Researcher: The target is an ArnR1-like winged helix-turn-helix domain-containing protein from Nitrososphaeria.

Target sequence: MKNYEFVRMWVLFHLGYLKSTEKVSESDEVKSFTLIDIWRLLKLSLVYDYPTILELWKLLEDLQHDGLIHIDEDAILSKSHLSITSKGLSFLMNVLKESKTNSDVNKIKERLYDLWAREARLKTPFAPFSLISKEAIKERLEKYLKEIEQGKK

Starting minibinder: MTLEEVSDRFFALGREQDRALRRIEARVPDPAERERRKRAVREYFNREFDKLVPIYEEVRRRQ

Predicted starting complex, target first:
Amino acid sequence: MKNYEFVRMWVLFHLGYLKSTEKVSESDEVKSFTLIDIWRLLKLSLVYDYPTILELWKLLEDLQHDGLIHIDEDAILSKSHLSITSKGLSFLMNVLKESKTNSDVNKIKERLYDLWAREARLKTPFAPFSLISKEAIKERLEKYLKEIEQGKK
Amino acid sequence: MTLEEVSDRFFALGREQDRALRRIEARVPDPAERERRKRAVREYFNREFDKLVPIYEEVRRRQ
Repeated sequence: MKNYEFVRMWVLFHLGYLKSTEKVSESDEVKSFTLIDIWRLLKLSLVYDYPTILELWKLLEDLQHDGLIHIDEDAILSKSHLSITSKGLSFLMNVLKESKTNSDVNKIKERLYDLWAREARLKTPFAPFSLISKEAIKERLEKYLKEIEQGKK
Repeated sequence: MTLEEVSDRFFALGREQDRALRRIEARVPDPAERERRKRAVREYFNREFDKLVPIYEEVRRRQ
């Protein structure tokens, strides 16, 4: 998969954002993506460069092996739920810090936020952030990660 | 059709796509031609997945 690192970042940022909404939402709903829904979003987002669902599953297993996500595996794999771990959140904080001095990391980050703006306009029933601006997504995620870094949430 | 059967169809189609992309990677040495062929494969399978999406959504809604 030629864009492995970008997709890895894309997954972590989306799961991190989902986690950041958990305490703002007073809903008791579990805040997670299913495998099929995150893949469907990734397919719509990347159009010609998306991984196959098998390639994505392998990438997700790698992320879990690295301790960055948790896969709550279901017998029907399309219903498996994905969530970010505390280690995964720390990884995202480090990416944001690195992006301030590393132009290649910053370009990846800015591309992710640009794709998010397009994804938010898709009005998909399986995406938890529809109809929200790029600026609002960025502000919420980055504020949340900064709060975790400073005070441990 | 059950959610399990639709899920199985998504993964079967995904395996076919994966095999087609791997075949191009192994057999097409020119990078520009390789990427052109991979794009065509993804476009074909996008249409096939689009046929499954409304079925999946209907079945999921009943769950």

Modeller: Every structure and binding effect here comes from computation, not measurement.

Researcher: Round 1 makes F10R and R60Y in the binder. Phe10 rests on target Ile36 and Trp39, and Arg60 forms a salt bridge with target Asp37. Is the pair likely to harm binding?

Modeller: Yes, likely very harmful. No reliable complex emerges. Burying a charge or losing the bridge could each be responsible.

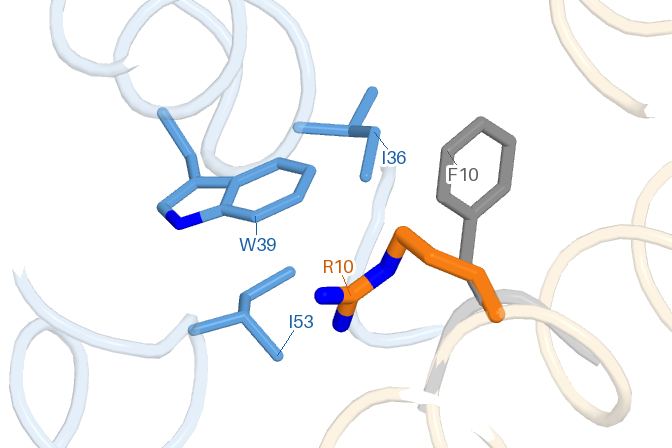
F10R overlaid on the earlier pose near target Ile36 and Trp39, with the old side chain gray, the new one orange and target residues blue. Here and below, any dashes link polar atoms that lie close in one sampled model; the text follows the consensus of the predictions, so the two can differ.

Researcher: Round 2 combines F11K, R42I and E43Q. Phe11 sits among target Leu35, Ile53, Leu77 and Ser78. Arg42 hydrogen-bonds to the target backbone at Tyr48 and Tyr50, and Glu43 to Tyr48. Should these go into affinity maturation?

Modeller: No; they are predicted to undermine binding severely, leaving the binder's placement uncertain. Lysine probably suits that greasy patch poorly, though isoleucine also cannot make arginine's hydrogen bonds.

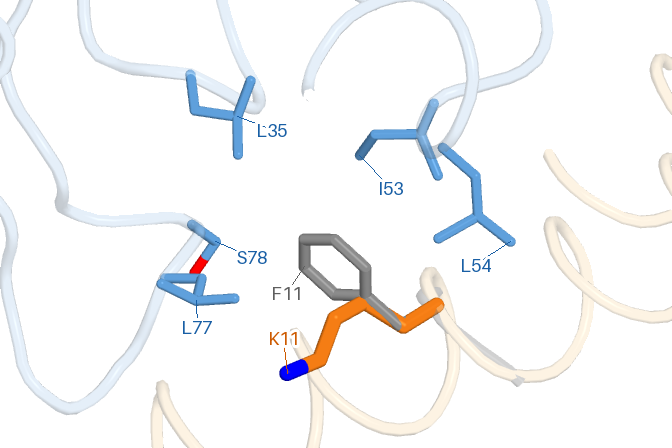
F11K overlaid on the earlier pose, among target Leu35, Ile53 and Leu77.

Researcher: Round 3 puts E4K, R15K and D18S in helix 1. Glu4 touches target Ile76, Arg15 and Asp18 touch target Leu54, and Asp18 hydrogen-bonds to target Thr52. Is this a gain-of-binding variant?

Modeller: No, it loses predicted binding. Both lysines retain the old contacts. Ser18 keeps the hydrogen bond but loses its packing, and binder Glu43 stops bonding to target Tyr48; either loss may contribute.

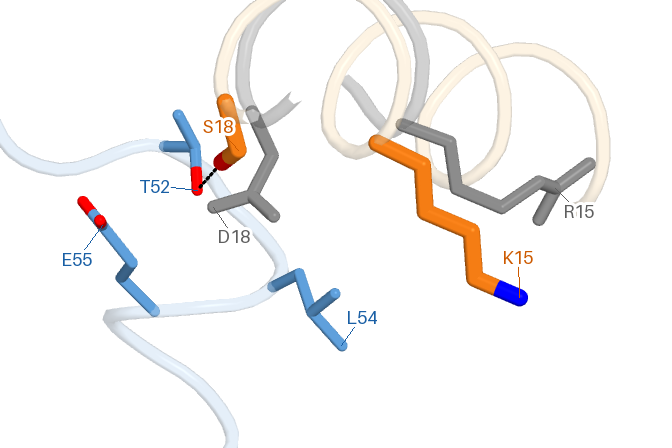
D18S and R15K beside target Thr52, Leu54 and Glu55.

Researcher: Round 4 tries F11D, G14A and D18N. Phe11 occupies the hydrophobic patch, Gly14 grazes target Thr52, Ile53 and Leu54, and Asp18 bonds to Thr52. Are they likely to be harmful?

Modeller: Yes, very, with no dependable binding mode predicted. I suspect the carboxylate among hydrocarbons, but nothing isolates it.

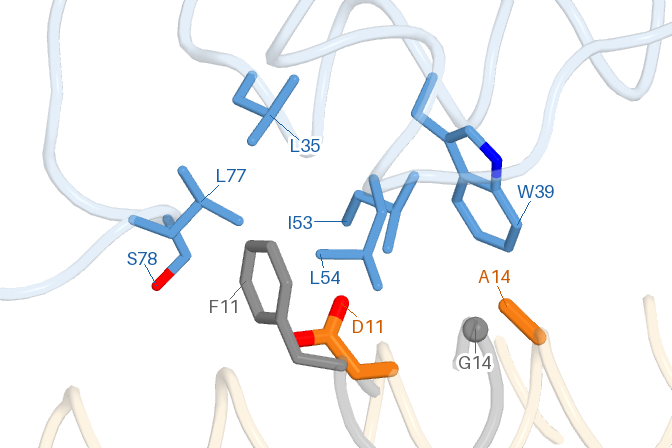
F11D and G14A near target Leu35, Ile53 and Leu54.

Researcher: Round 5 changes only that patch's phenylalanine, with F11H. Should it go into maturation?

Modeller: No; modelled binding falls sharply, and no clear pose remains. Histidine is aromatic but more polar, which suggests the patch needs hydrophobicity more than a ring.

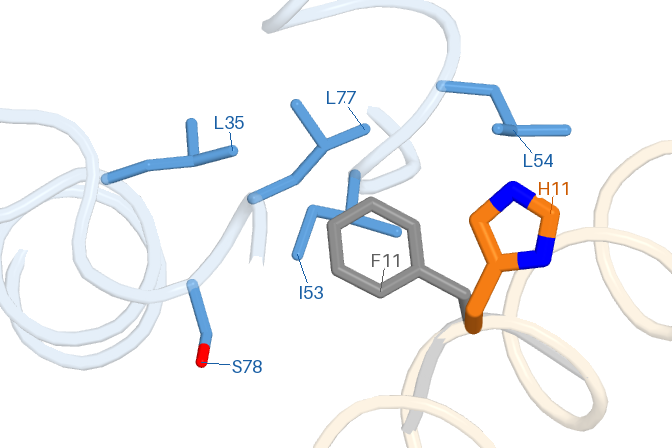
F11H overlaid on the earlier pose, facing target Leu35, Ile53 and Leu77.

Researcher: Round 6 is D50E, in helix 2, where Asp50 pairs with target Lys43. Does it count as a gain of binding?

Modeller: No, a large loss is predicted, without a trustworthy complex. The charge is unchanged, so the bridge may depend on aspartate's shorter reach.

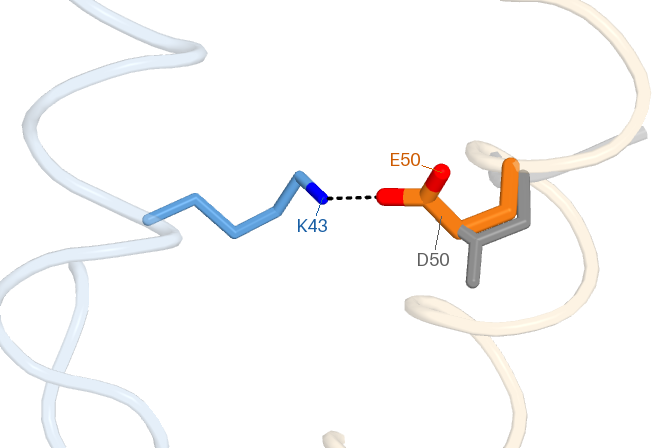
D50E beside target Lys43.

Researcher: Round 7 makes F10I and F11D, replacing the ring on target Ile36 and Trp39 and the ring in the neighbouring patch. Is harm likely?

Modeller: Yes, severe harm is predicted, and the binder cannot be placed reliably. Together they presumably remove too much hydrophobic surface.

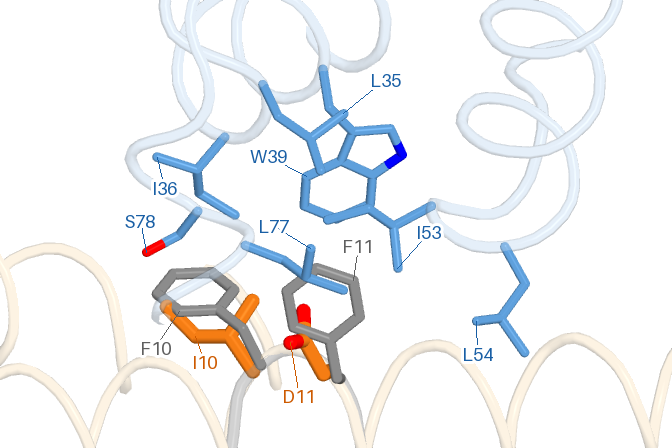
F11D and F10I overlaid on the earlier pose, near target Ile36, Trp39 and Ile53.

Researcher: Round 8 is R60K. Arg60 bridges to target Asp37 but lies near the target's positive Arg40. Should it go into maturation?

Modeller: Yes; it is predicted to boost binding and replaces the starting design as the template. Lys60 keeps the bridge and remains near Arg40. Binder Phe11 loses target Ser78, and binder Glu43 its hydrogen bond, so the contacts don't explain the gain.

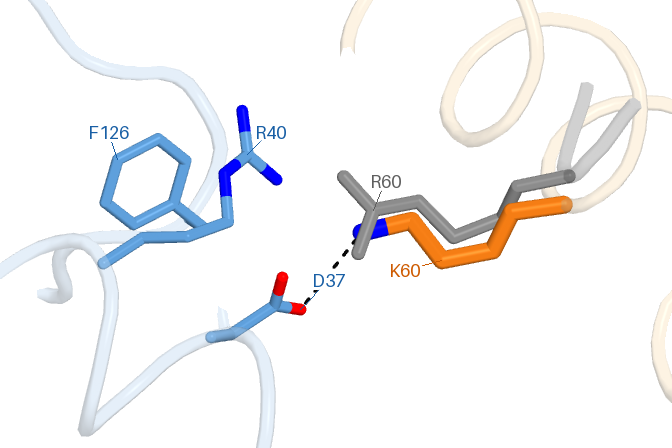
R60K with target Asp37, Arg40 and Phe126.

Researcher: Round 9 pairs F11Y with Q17S. Phe11 touches target Leu35, Ile53 and Leu77, while Gln17 hydrogen-bonds to target Tyr50 and leans on Thr52. Is this a gain-of-binding variant?

Modeller: No, predicted binding drops steeply, with no convincing pose. The added hydroxyl or the shortened side chain could be the cause.

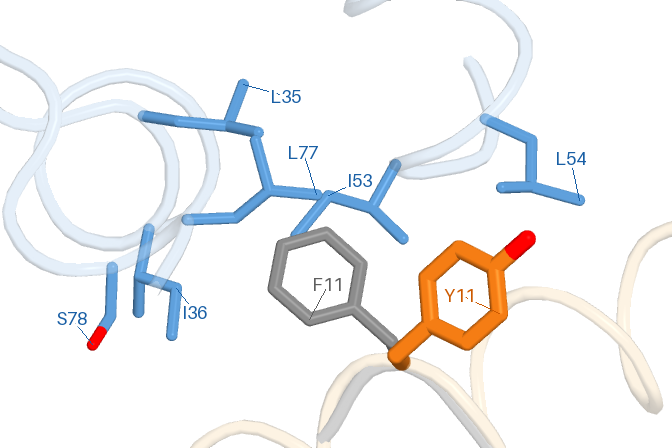
F11Y overlaid on the earlier pose, among target Leu35, Ile53 and Leu77.

Researcher: Round 10 replaces the same phenylalanine alone, with F11E. Is that likely to hurt?

Modeller: Yes, likely a great deal. No arrangement is credible, probably because glutamate would shed water without finding a compensating charge.

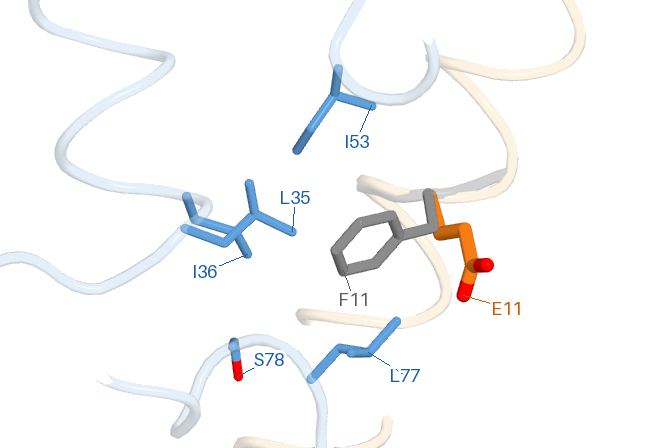
F11E overlaid on the earlier pose, near target Leu35, Ile53 and Leu77.

Researcher: Round 11 has F11R in that patch, plus F49V, where Phe49 lies against target Trp39. Do they belong in maturation?

Modeller: No; they are expected to undermine binding badly, and the pose is unresolved. Either a buried charge or lost aromatic packing might account for it.

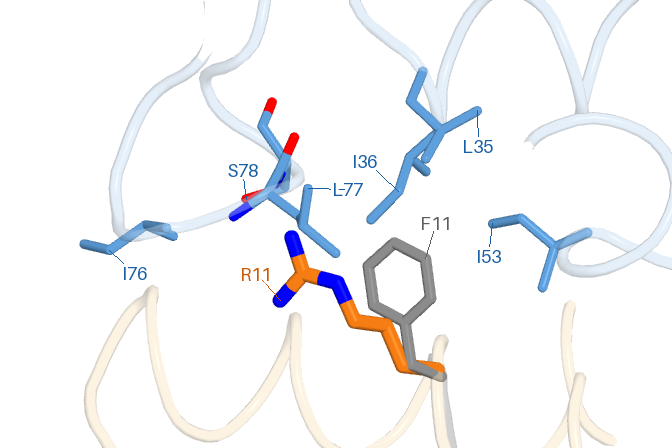
F11R overlaid on the earlier pose, beside target Leu35, Ile53 and Leu77.

Researcher: Round 12 takes Q17S alone, replacing the glutamine on target Tyr50 and Thr52. Does it gain binding?

Modeller: No, it loses heavily in the prediction, with no reliable placement. Serine is probably too short to reach Tyr50. That also means round 9 cannot be blamed on F11Y.

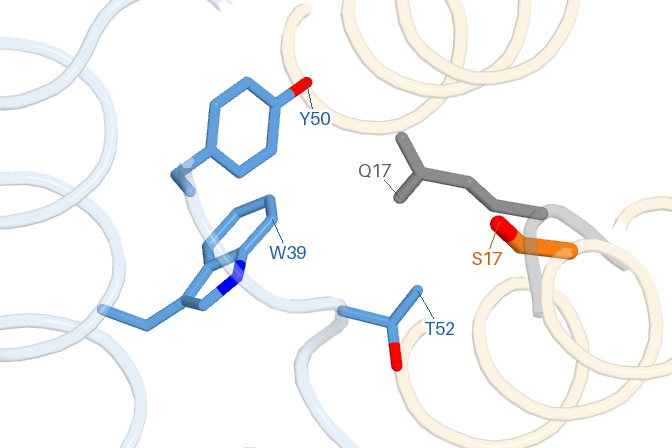
Q17S near target Trp39, Tyr50 and Thr52.

Researcher: Round 13 brings S7T, E43D and E57D. Ser7 hydrogen-bonds to target Ser78, Glu43 touches target Tyr48, and Glu57 bridges to target Arg40 near Asp37. Are they likely to be harmful?

Modeller: No, likely beneficial, and all three join the template. Thr7 keeps its bond and adds packing against target Ile76 and Ser78. Asp43 hydrogen-bonds to Tyr48, and Asp57 holds its bridge while clearing the negative Asp37. Any of these could help.

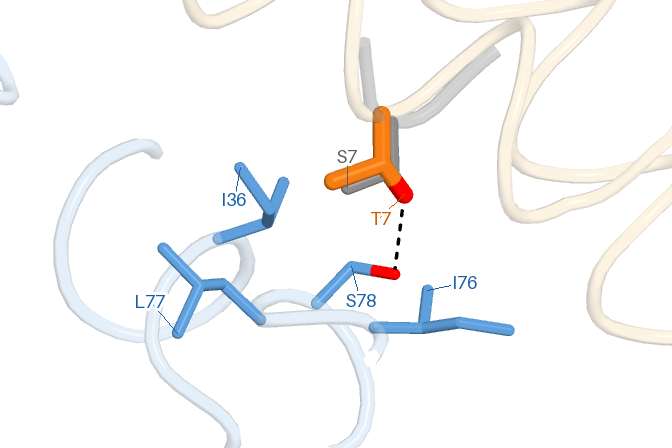
S7T with target Ile36, Ile76 and Ser78.

Researcher: Round 14 is G14N with D18I. Gly14 skims target Thr52, while Asp18 bonds to it and touches target Leu54. Should they go into maturation?

Modeller: No; computed binding is far poorer, and no firm pose appears. Isoleucine cannot supply that hydrogen bond, though asparagine's share is unknown.

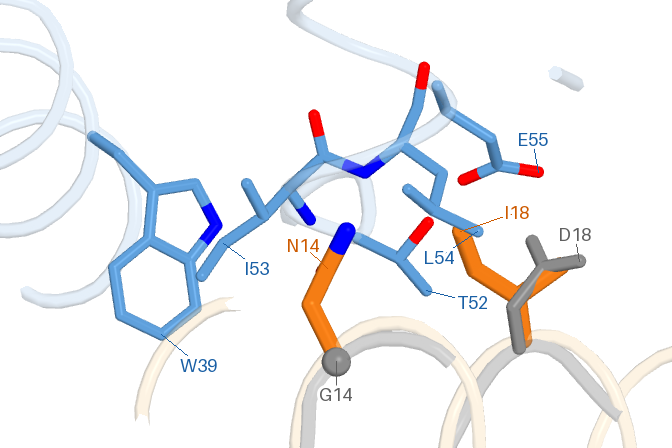
D18I and G14N overlaid on the earlier pose, along target Thr52, Ile53 and Leu54.

Researcher: Round 15 makes E35D and V53D. Binder Glu35 pairs with target Lys2, and binder Val53 hardly reaches target Arg40. Is this a gain-of-binding variant?

Modeller: Yes, it gains predicted binding and becomes the template. Asp35 has no lasting contact, but Asp53 forms a salt bridge with Arg40, plausibly the useful change. Binder Tyr56 also gains a hydrogen bond to target Thr34, while Thr7 loses its bond to target Ser78.

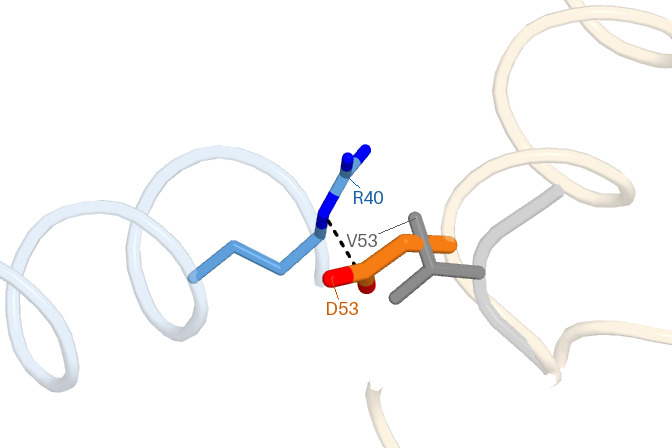
V53D beside target Arg40.

Researcher: Round 16 tries D53Y, Y56R and R61K. Asp53 holds that bridge, Tyr56 contacts target Thr34 and Ile36, and Arg61 has no persistent partner. Is harm likely?

Modeller: Yes, likely harmful. Arg56 keeps those contacts and bridges to target Asp37, and Lys61 stays unengaged. Tyr53 merely rests against Arg40, so the lost bridge may outweigh the new one.

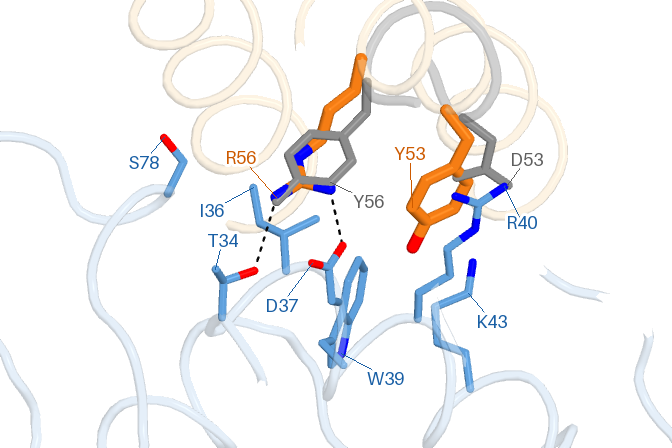
Y56R and D53Y near target Thr34, Asp37 and Arg40.

Researcher: Round 17 is F49I, replacing the ring on target Trp39. Should this mutation go into maturation?

Modeller: No; it seems to weaken modelled binding. Ile49 touches target Trp39 and Lys43, but binder Phe10 and Phe11 lose some packing. A flat ring may seat the helices better.

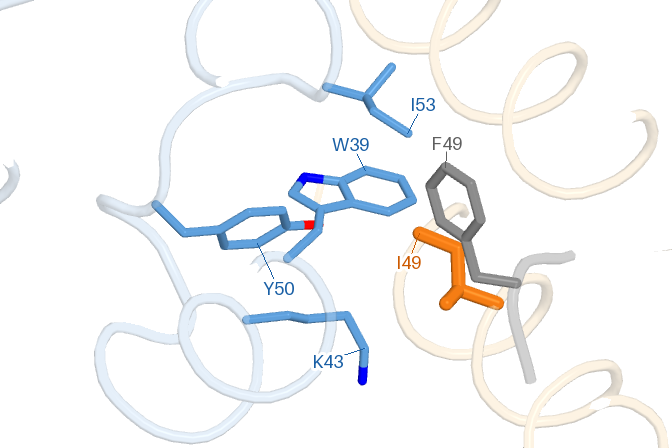
F49I beside target Trp39 and Lys43.

Researcher: Round 18 combines E4P, D18E and R42K. Glu4 touches target Ile76, Asp18 bonds to target Thr52 near Glu55, and Arg42 grips the target backbone at Tyr48 and Tyr50. Is that a gain?

Modeller: No, predicted binding is about neutral, so the template stays. Pro4 only brushes the target. Glu18 and Lys42 preserve the hydrogen bonds, which may explain the tolerance.

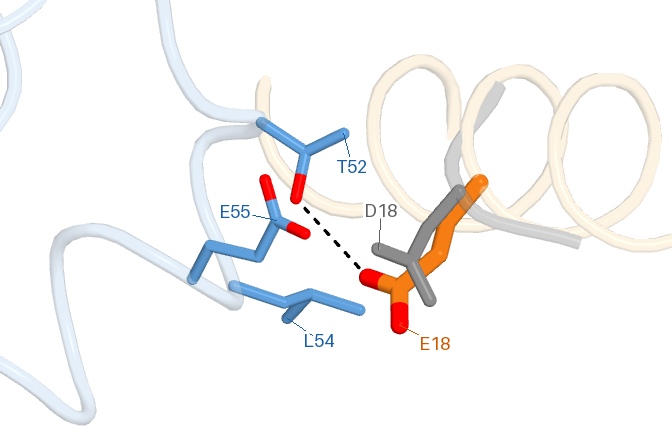
D18E with target Thr52, Leu54 and Glu55.

Researcher: Round 19 pairs F11I with G14N. Phe11 now contacts target Leu35, Ile53, Leu54 and Leu77, and Gly14 just grazes Ile53. Are these mutations likely to be harmful?

Modeller: No, likely beneficial, and both are kept. Ile11 stays hydrophobic against Ile53 and Leu54. Asn14 nestles against target Thr52 and Ile53 and hydrogen-bonds to the latter's backbone. Neither is isolated, but the result suggests round 14 suffered from D18I, or from asparagine crowding Phe11.

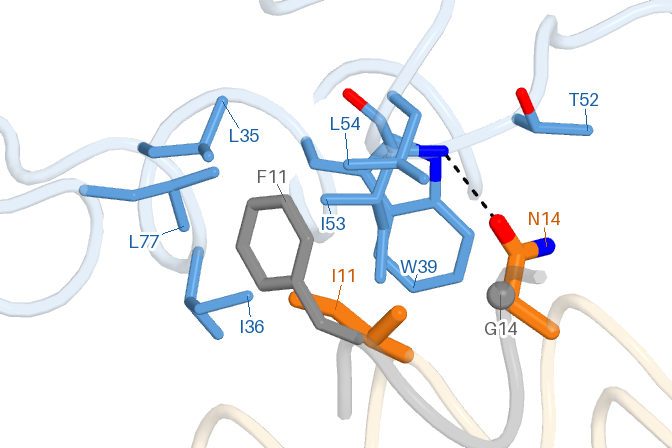
F11I and G14N near target Thr52, Ile53 and Leu54.

Researcher: Which design comes out best overall?

Modeller: That one, predicted to bind far better than the start. It carries S7T, F11I, G14N, E35D, E43D, V53D, E57D and R60K.

Final sequence: MTLEEVTDRFIALNREQDRALRRIEARVPDPAERDRRKRAVRDYFNREFDKLDPIYDEVKRRQ

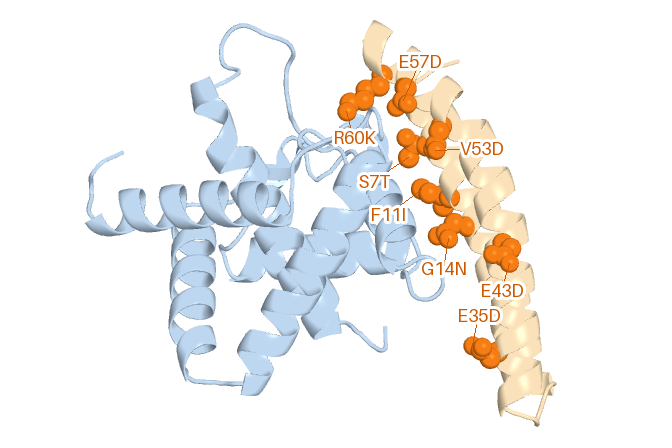
The final complex, with the target pale blue, the binder pale orange and side chains that differ from the start as orange spheres.

Researcher: What does this target want from a binder?

Modeller: The predictions favor a hydrophobic centre: binder Phe10 on target Ile36 and Trp39, Ile11 on target Ile53 and Leu54, and an aromatic Phe49 on target Trp39.

Beside it, they favor hydrogen bonds to the target's exposed loop and the start of the following helix. Binder Asn14, Arg42 and Asn46 reach the backbone, Gln17 and Asp43 bond to target Tyr50 and Tyr48 respectively, and an acidic residue at 18 sits on target Thr52.

They also favor matched charges: binder Asp50 with target Lys43, Asp53 and Asp57 with target Arg40, and Lys60 with target Asp37.

In the binder, they argue against charged or polar residues at 11, shortening Gln17, replacing the ring at 49 and lengthening Asp50, even with its charge preserved.